The target was the ParE toxin of the parDE type II toxin-antitoxin system from Sphingomonadales.

Target sequence: MKTISYTAQADRALARMPKRQADAVEAKIEQYARDPESLSAQVKSLQGTDALRLRVGNYRVIFNEDLVVLNVLDIGHRKAIYKRG

Starting antibody Fv, numbered sequentially along each chain: VH: EVQLVQSGAEVKKPGASVKVSCKASGYTSPIDSDHWVRQAPGQGLEWIGGIDPYDGETKYRQKFQGRVTMTADTSTSTVYMELSSLRSEDTAVYYCARWQQIYTGDDGAYAIGVWGQGTLVTVSS VL: DVQVTQSPSSLSASVGDRVTITCRSSQSVADEAGDYALSWYLHKPGKAPQLLIYEVSNRLSGVPDRFSGSGSGTDFTLTISSLQPEDFATYYCMQDDGSYFTFGQGTKVEIK

Predicted starting complex, target first:
């Protein structure tokens, strides 16, 4: 299982969400870190970057990863997340 | 499997209010949301609004803003839609529907996949 | 804000015909990752609507392979390759952004 790291931006996004939704999003991030193939249909590369997005309902988790670490860069609603860059 | 069961048909006079219930059974996720959609006679499907059933957060189509209230009771897995100041053009079949994960192999995309049976609301003098 | 227009509003067809229904959104429904929240529903009188296709082209489990969806940007198509007796119904496309949902006005497919 890769080590999961959250940026300050990702932590603030989780703190703004209702607790049950934040817990569900975190659980999916942990599932991906443990077993990436179980969520392969929910992950896409973002064009022009090394970043990926994981879908959790209306939420998008923007992350990158290497062999050891999964870095969660941002979390937000699909309507807004891509506009903040 | 999630199933949605709605309350029975209602007959109302203009100016009254109606409250329709939608009870869910089966597994649900805290990410899922419930939605209300109506079809008036001779018309298409019209989205009214949606609610997160766990915290009660709502979004409404602008034309219904001020007349519709959606609420949730998590202890009974039931959501409600109340429409006030009824007019004859509010005569319609009202459906609740769940926006949820669609299970097909590894695909976990979300869509409206489950619908209640519909509730006929008739507004007449 | 998003308006969704279907064409045609109705059509008459025979069993075995190829049927094509189009859906046009006033704005592109794609996000930066290329996800399209566009789905197709079948609705018969006295029954609840049924999901056929989600995310433009994905058939829900149990939906016959004669149904296919395609499109991108603002223009989308539902095709029924060989119409069957049970396919006479009204079809709707629906676009959503996860918060707000917009149905097209519907396309009634009638027996000729």
């Amino acid at each position: 299982m890769k080590t999961i790291s959250y940026t300050a931006q990702a932590d603030r996004a989780l703190a703004r969400m209702p607790k049950r939704q934040a817990d569900a999003v975190e659980a999916k991030i942990e599932q991906y870190a443990r077993d990436p193939e179980s969520l392969s249909a929910q992950v896409k590369s973002l064009q022009g970057t090394d970043a990926l997005r994981l879908r959790v309902g209306n939420y998008r988790v923007i992350f990158n990863e290497d062999l050891v670490v999964l870095n969660v860069l941002d979390i937000g609603h699909r309507k807004a997340i891509y506009k903040r860059g | 499997e999630v199933q949605l069961v709605q309350s029975g048909a209602e007959v109302k006079k203009p100016g009254a209010s109606v409250k329709v219930s939608c009870k869910a059974s089966g597994y649900t996720s805290p990410i899922d949301s419930d939605h209300w959609v109506r079809q008036a006679p001779g018309q298409g499907l019209e989205w009214i609004g949606g609610i997160d059933p766990y915290d009660g957060e709502t979004k409404y189509r602008q034309k219904f803003q001020g007349r519709v209230t959606m609420t949730a009771d998590t202890s009974t897995s039931t959501v409600y839609m109340e429409l006030s100041s009824l007019r004859s053009e509010d005569t319609a079949v009202y459906y609740c529907a769940r926006w949820q994960q669609i299970y097909t192999g590894d695909d976990g995309a979300y869509a409206i996949g489950v619908w209640g049976q519909g509730t006929l609301v008739t507004v007449s003098s | 804000d998003v308006q969704v227009t279907q064409s045609p509003s109705s059509l008459s067809a025979s069993v075995g015909d190829r049927v094509t229904i189009t859906c046009r959104s006033s704005q592109s429904v794609a996000d930066e990752a290329g996800d399209y929240a566009l789905s197709w529903y079948l609705h018969k009188p006295g029954k609840a609507p049924q999901l056929l296709i989600y995310e433009v082209s994905n058939r829900l489990s149990g939906v016959p392979d004669r149904f296919s969806g395609s499109g991108s940007g603002t223009d989308f198509t539902l095709t029924i390759s060989s119409l069957q007796p049970e396919d006479f119904a009204t079809y709707y496309c629906m676009q959503d952004d996860g918060s707000y949902f917009t149905f097209g006005q519907g396309t009634k497919v009638e027996i000729k």

All structures and binding outcomes were predicted by modelling, not measured.

The first variant carried heavy-chain I31L in CDR-H1, where isoleucine lay against target Q21 and V56. The mutation likely favored complex formation and was carried forward. Leucine kept both contacts and reached target A24 and Y59, suggesting that its shape better fitted this largely nonpolar patch.

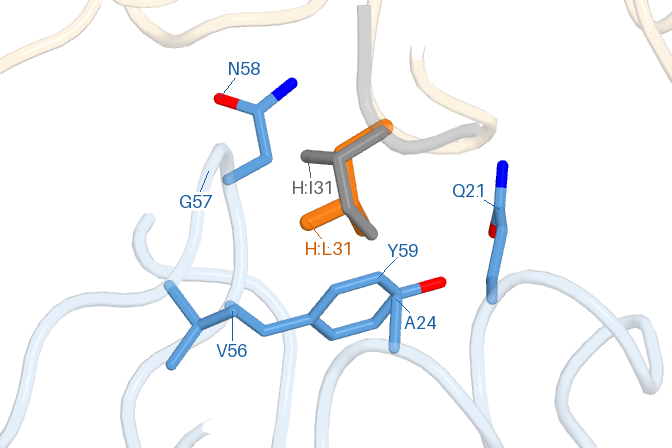
Heavy-chain I31L near target Q21, A24, V56 and Y59, with the old side chain gray, the new one orange and target residues blue. Dashes in these pictures mark polar contacts in a single prediction; the text counts only contacts that most of the models share.

Light-chain E32R reversed the charge of a CDR-L1 residue resting on target Y82. Versus the running best, this variant was predicted to be a far weaker binder. It could not be placed with confidence, although repulsion from the arginine-rich target surface was a plausible cause.

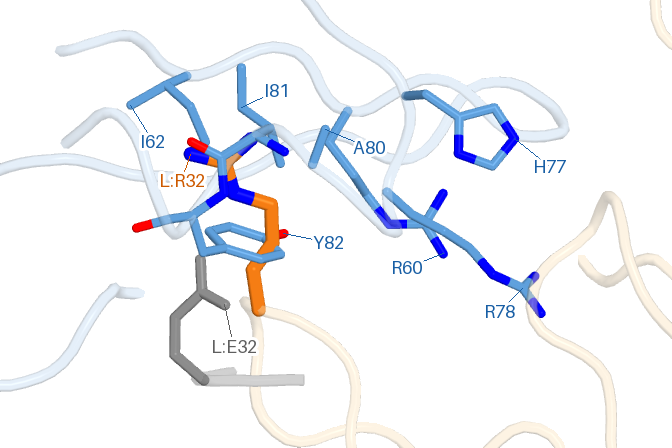
Light-chain E32R laid onto the earlier pose, near target R60, R78 and Y82.

Heavy-chain Y54E replaced a CDR-H2 tyrosine that leaned on target R20. Following this mutation, predicted binding was enhanced, and the variant became the running best. Glutamate contacted target P18, R20 and Q21 and formed a salt bridge with R20, the likely source of the gain.

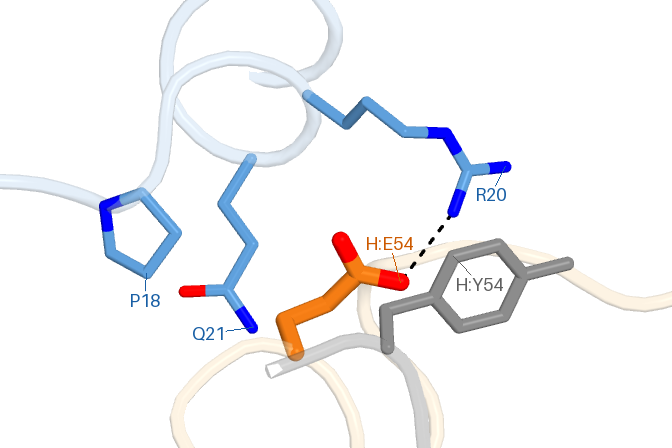
Heavy-chain Y54E beside target P18, R20 and Q21.

Heavy-chain E54L then exchanged that salt-bridging glutamate for a nonpolar residue. The modelled interface was likely worse than that of the running best. Leucine only grazed target R20, and heavy-chain D55 lost contact with target P18, consistent with a preference for negative charge here.

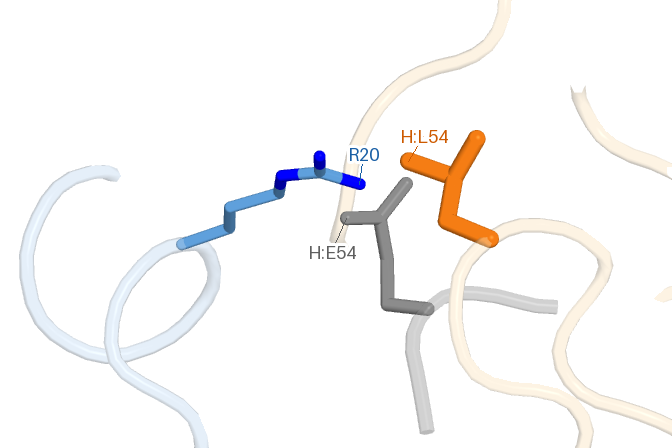
Heavy-chain E54L near target R20, with the old binder laid onto the new pose.

Heavy-chain G108S added a side chain where CDR-H3 brushed target Q42. It likely disfavored complex formation. Serine made the same marginal contact, which left the decline unexplained.

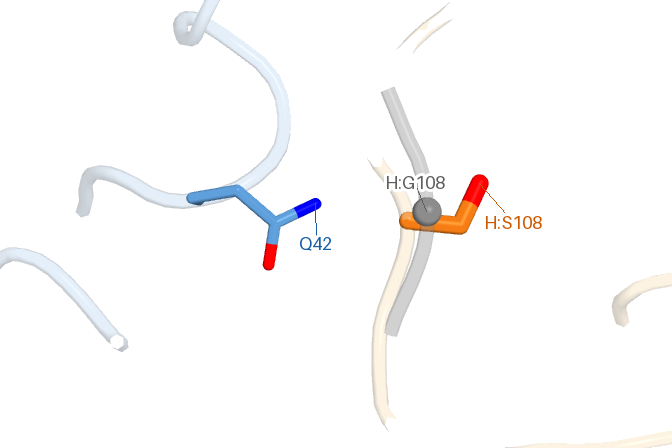
Heavy-chain G108S beside target Q42.

Light-chain D35L replaced a CDR-L1 aspartate that formed salt bridges with target K44, R53 and R55. This variant was expected to bind far more weakly than the running best. Leucine merely rested against K44, the pose shifted, and light-chain D97 lost its salt bridge to target K79. The aspartate had apparently anchored the loop to the basic cluster.

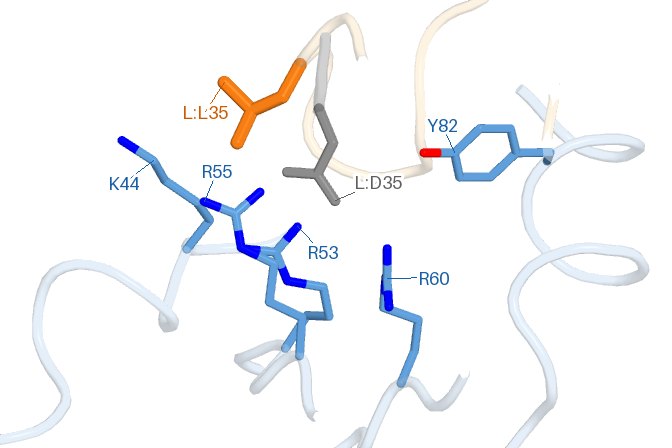
Light-chain D35L among target K44, R53 and R55.

Light-chain G98I altered a CDR-L3 glycine that made a backbone hydrogen bond with target N58. Afterwards, predicted binding was essentially unaltered, and glycine was retained. Isoleucine met target R78 and K79, but the N58 bond and some light-chain D97 contacts disappeared, so gains and losses may have cancelled.

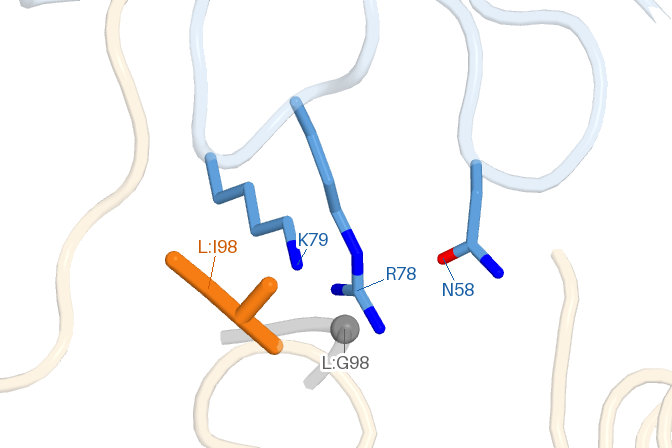
Light-chain G98I near target N58, R78 and K79.

Heavy-chain A109G removed the methyl group of a CDR-H3 alanine in faint contact with target Q42 and R55. The resulting interface was predicted to be worse than the running best's. Glycine skimmed only Q42, a small difference in contact, and added loop flexibility may have mattered more.

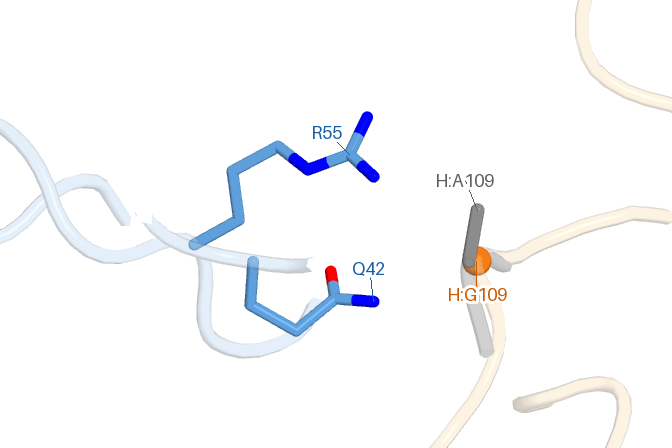
Heavy-chain A109G near target Q42 and R55.

Light-chain A37Y enlarged a CDR-L1 residue that scarcely reached target R78. The mutation likely favored complex formation and joined the running best. Tyrosine lay against R78 and hydrogen-bonded to target R60. Filling this space apparently outweighed the loss of a backbone hydrogen bond between light-chain D97 and target R78.

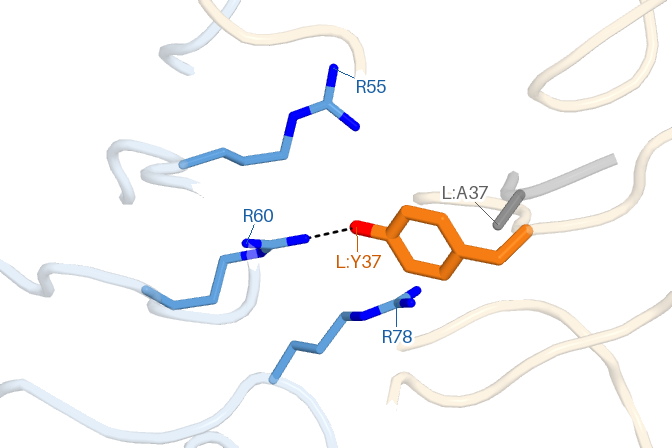
Light-chain A37Y among target R55, R60 and R78.

Heavy-chain P30E replaced a CDR-H1 proline that touched target R20 and made a backbone hydrogen bond with target Q21. Versus the running best, the variant was modelled as the weaker binder. Glutamate preserved both interactions but formed no salt bridge, while heavy-chain L31 lost target V56. Proline's rigidity may have helped to position its neighbor.

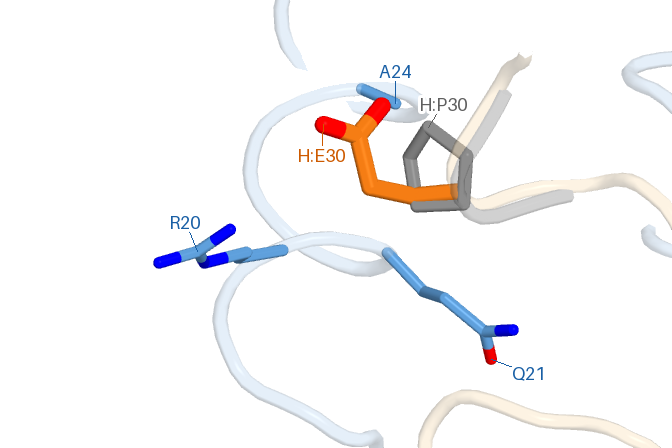
Heavy-chain P30E beside target R20, Q21 and A24.

Heavy-chain W99L shrank a CDR-H3 residue that covered target G57 and N58. Following the mutation, computed binding was about the same, and tryptophan stayed. Leucine hardly reached N58, but new hydrogen bonds elsewhere, including one from light-chain Y37 to target R55, may have compensated.

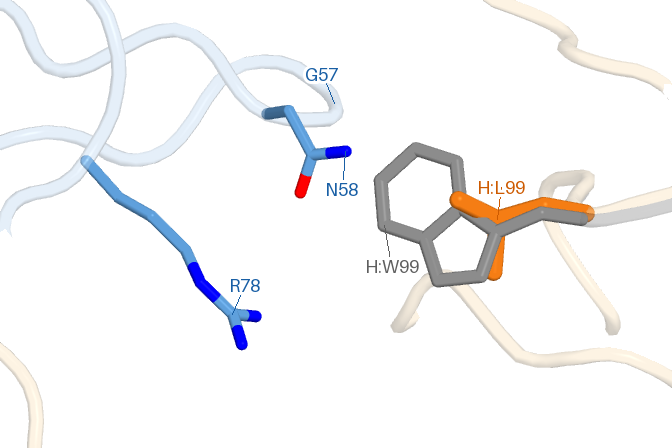
Heavy-chain W99L near target G57, N58 and R78.

Heavy-chain D107Y changed a CDR-H3 residue with no consistent target partner. The modelled interface was likely on a par with that of the running best, and the mutation was not kept. Its new hydrogen bond to target Q42 involved the backbone and brought no evident advantage.

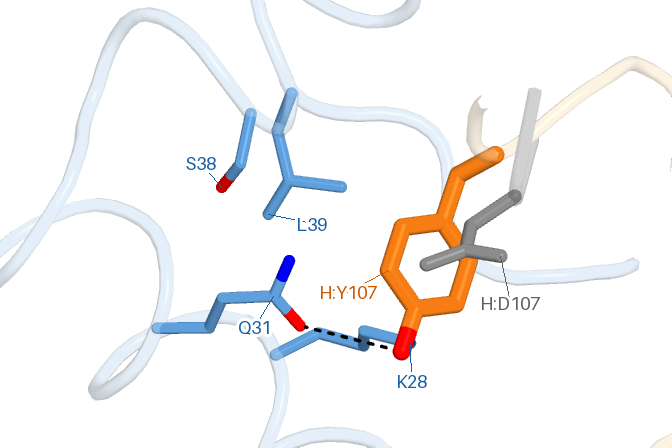
Heavy-chain D107Y with target K28, Q31, S38 and L39.

Heavy-chain D52N neutralized a CDR-H2 aspartate hydrogen-bonded to target Q21. It likely left complex formation largely unaffected and was set aside. Asparagine lost the bond, which suggested that it was dispensable or offset by other changes, such as heavy-chain P30 settling against target Q21.

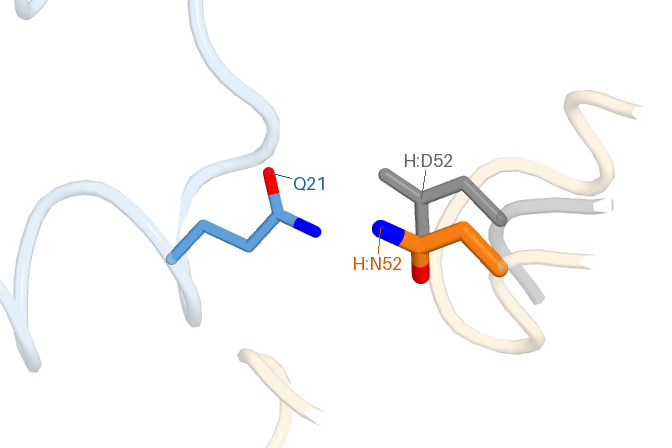
Heavy-chain D52N beside target Q21.

Light-chain D35Y put an aromatic ring in place of the aspartate bridging target K44, R53 and R55. Relative to the running best, this variant was predicted to be the weaker binder. Tyrosine lay along K44 and R55, the pose moved, and light-chain Y37 lost its contact with target R78. Packing seemed a poor substitute for charge pairing.

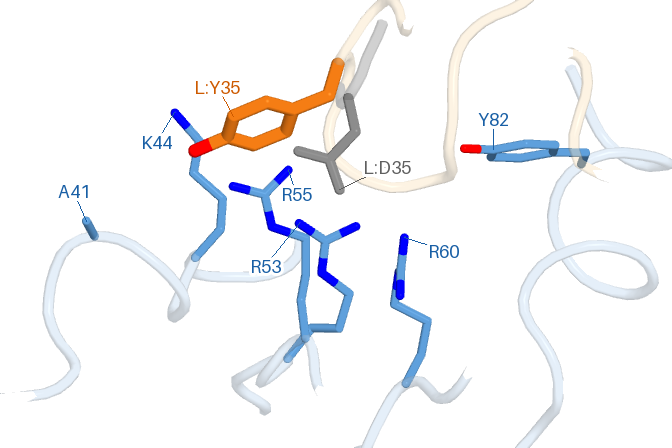
Light-chain D35Y among target K44, R53 and R55.

Heavy-chain E54Q made an amide of the glutamate that touched target P18 and Q21 and paired with target R20. With this mutation, predicted binding was reduced. Glutamine still contacted R20, but a hydrogen bond replaced the salt bridge. Because the two side chains are similar in size, charge best explained why glutamate outperformed glutamine, as it had leucine and tyrosine.

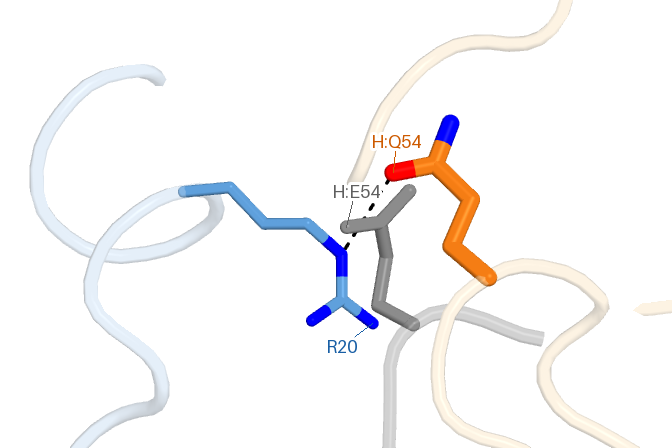
Heavy-chain E54Q near target R20, with the old binder laid onto the new pose.

Light-chain G98E introduced an acid at the glycine that shared a backbone hydrogen bond with target N58. The predicted interface roughly equalled that of the running best, which was retained. Glutamate touched target H77, R78 and K79 without forming a salt bridge, and light-chain S99 now bonded to target N58. As with isoleucine, the exchange of contacts appeared to be even.

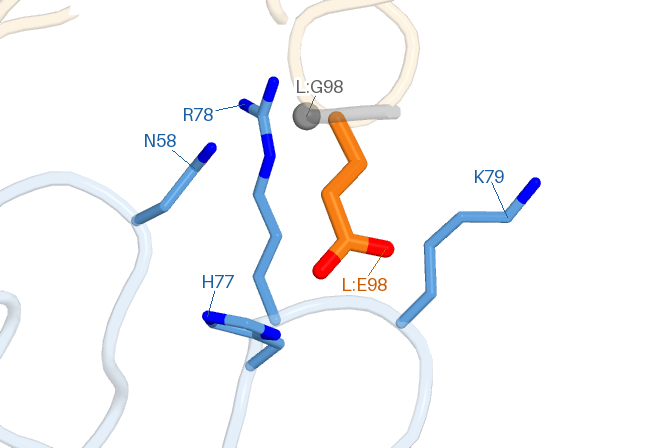
Light-chain G98E near target N58, H77, R78 and K79.

Light-chain D35W substituted the bulkiest side chain for the aspartate paired with target K44, R53 and R55. The mutation likely disfavored complex formation. Tryptophan touched all three, along with target Q42 and V43, but could form no salt bridges. Together with leucine and tyrosine, it implied that charge counted for more here than breadth of contact.

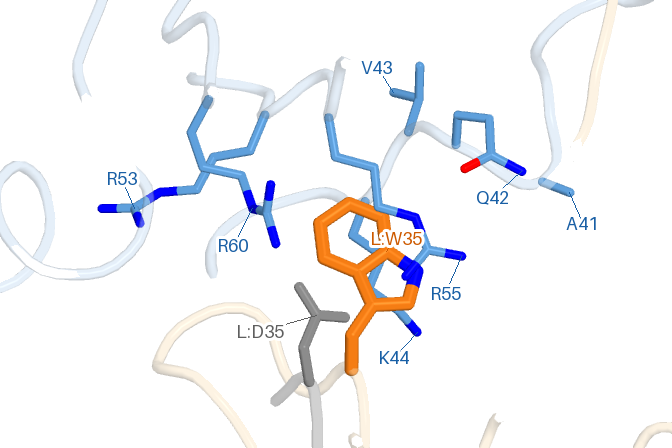
Light-chain D35W among target Q42, V43, K44, R53 and R55.

Heavy-chain A109Y enlarged the alanine lying at the edge of contact with target Q42. Versus the running best, the variant was expected to be about as good a binder, and it was not adopted. Tyrosine rested on target A41. Given the glycine result, the position seemed to benefit from having a side chain but not from extra bulk.

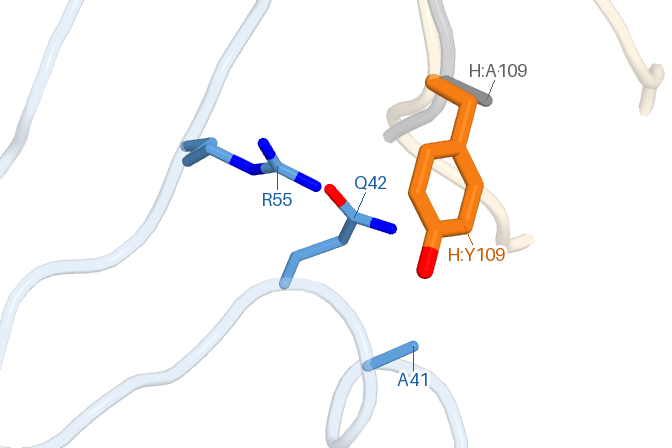
Heavy-chain A109Y near target A41, Q42 and R55.

The best design overall combined heavy-chain I31L/Y54E with light-chain A37Y. Its interface was modelled with confidence, and it was predicted to bind far better than the starting Fv.

Final sequence: VH: EVQLVQSGAEVKKPGASVKVSCKASGYTSPLDSDHWVRQAPGQGLEWIGGIDPEDGETKYRQKFQGRVTMTADTSTSTVYMELSSLRSEDTAVYYCARWQQIYTGDDGAYAIGVWGQGTLVTVSS VL: DVQVTQSPSSLSASVGDRVTITCRSSQSVADEAGDYYLSWYLHKPGKAPQLLIYEVSNRLSGVPDRFSGSGSGTDFTLTISSLQPEDFATYYCMQDDGSYFTFGQGTKVEIK

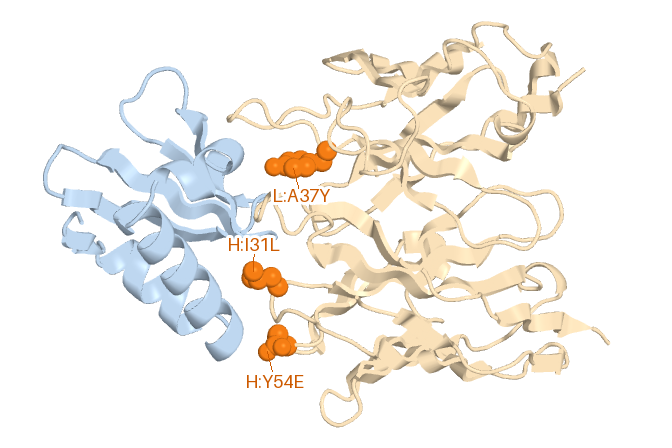
The whole final complex, with the target pale blue, the binder pale orange and the side chains of heavy-chain I31L/Y54E and light-chain A37Y as orange spheres.

Taken together, the predictions favored acidic side chains placed where they could pair with the target's basic residues. The clearest cases were light-chain D35, facing target K44, R53 and R55, and heavy-chain E54, facing target R20. Light-chain E55, D96 and D97 formed further salt bridges to target R55, R78 and K79, respectively, but were never varied. Placement appeared essential, since glutamate formed no salt bridge and brought no gain at heavy-chain position 30 or light-chain position 98.

Around these charges, the predictions favored leucine at heavy-chain position 31, against target A24, V56 and Y59, and tyrosine at light-chain position 37, spanning target R60 and R78. Heavy-chain positions 52, 99 and 107 and light-chain position 98 tolerated the substitutions tried. The models argued against removing the charge from light-chain D35 or heavy-chain E54, reversing it at light-chain E32, and introducing heavy-chain P30E, G108S or A109G, which may have disturbed the shape or flexibility of the loops.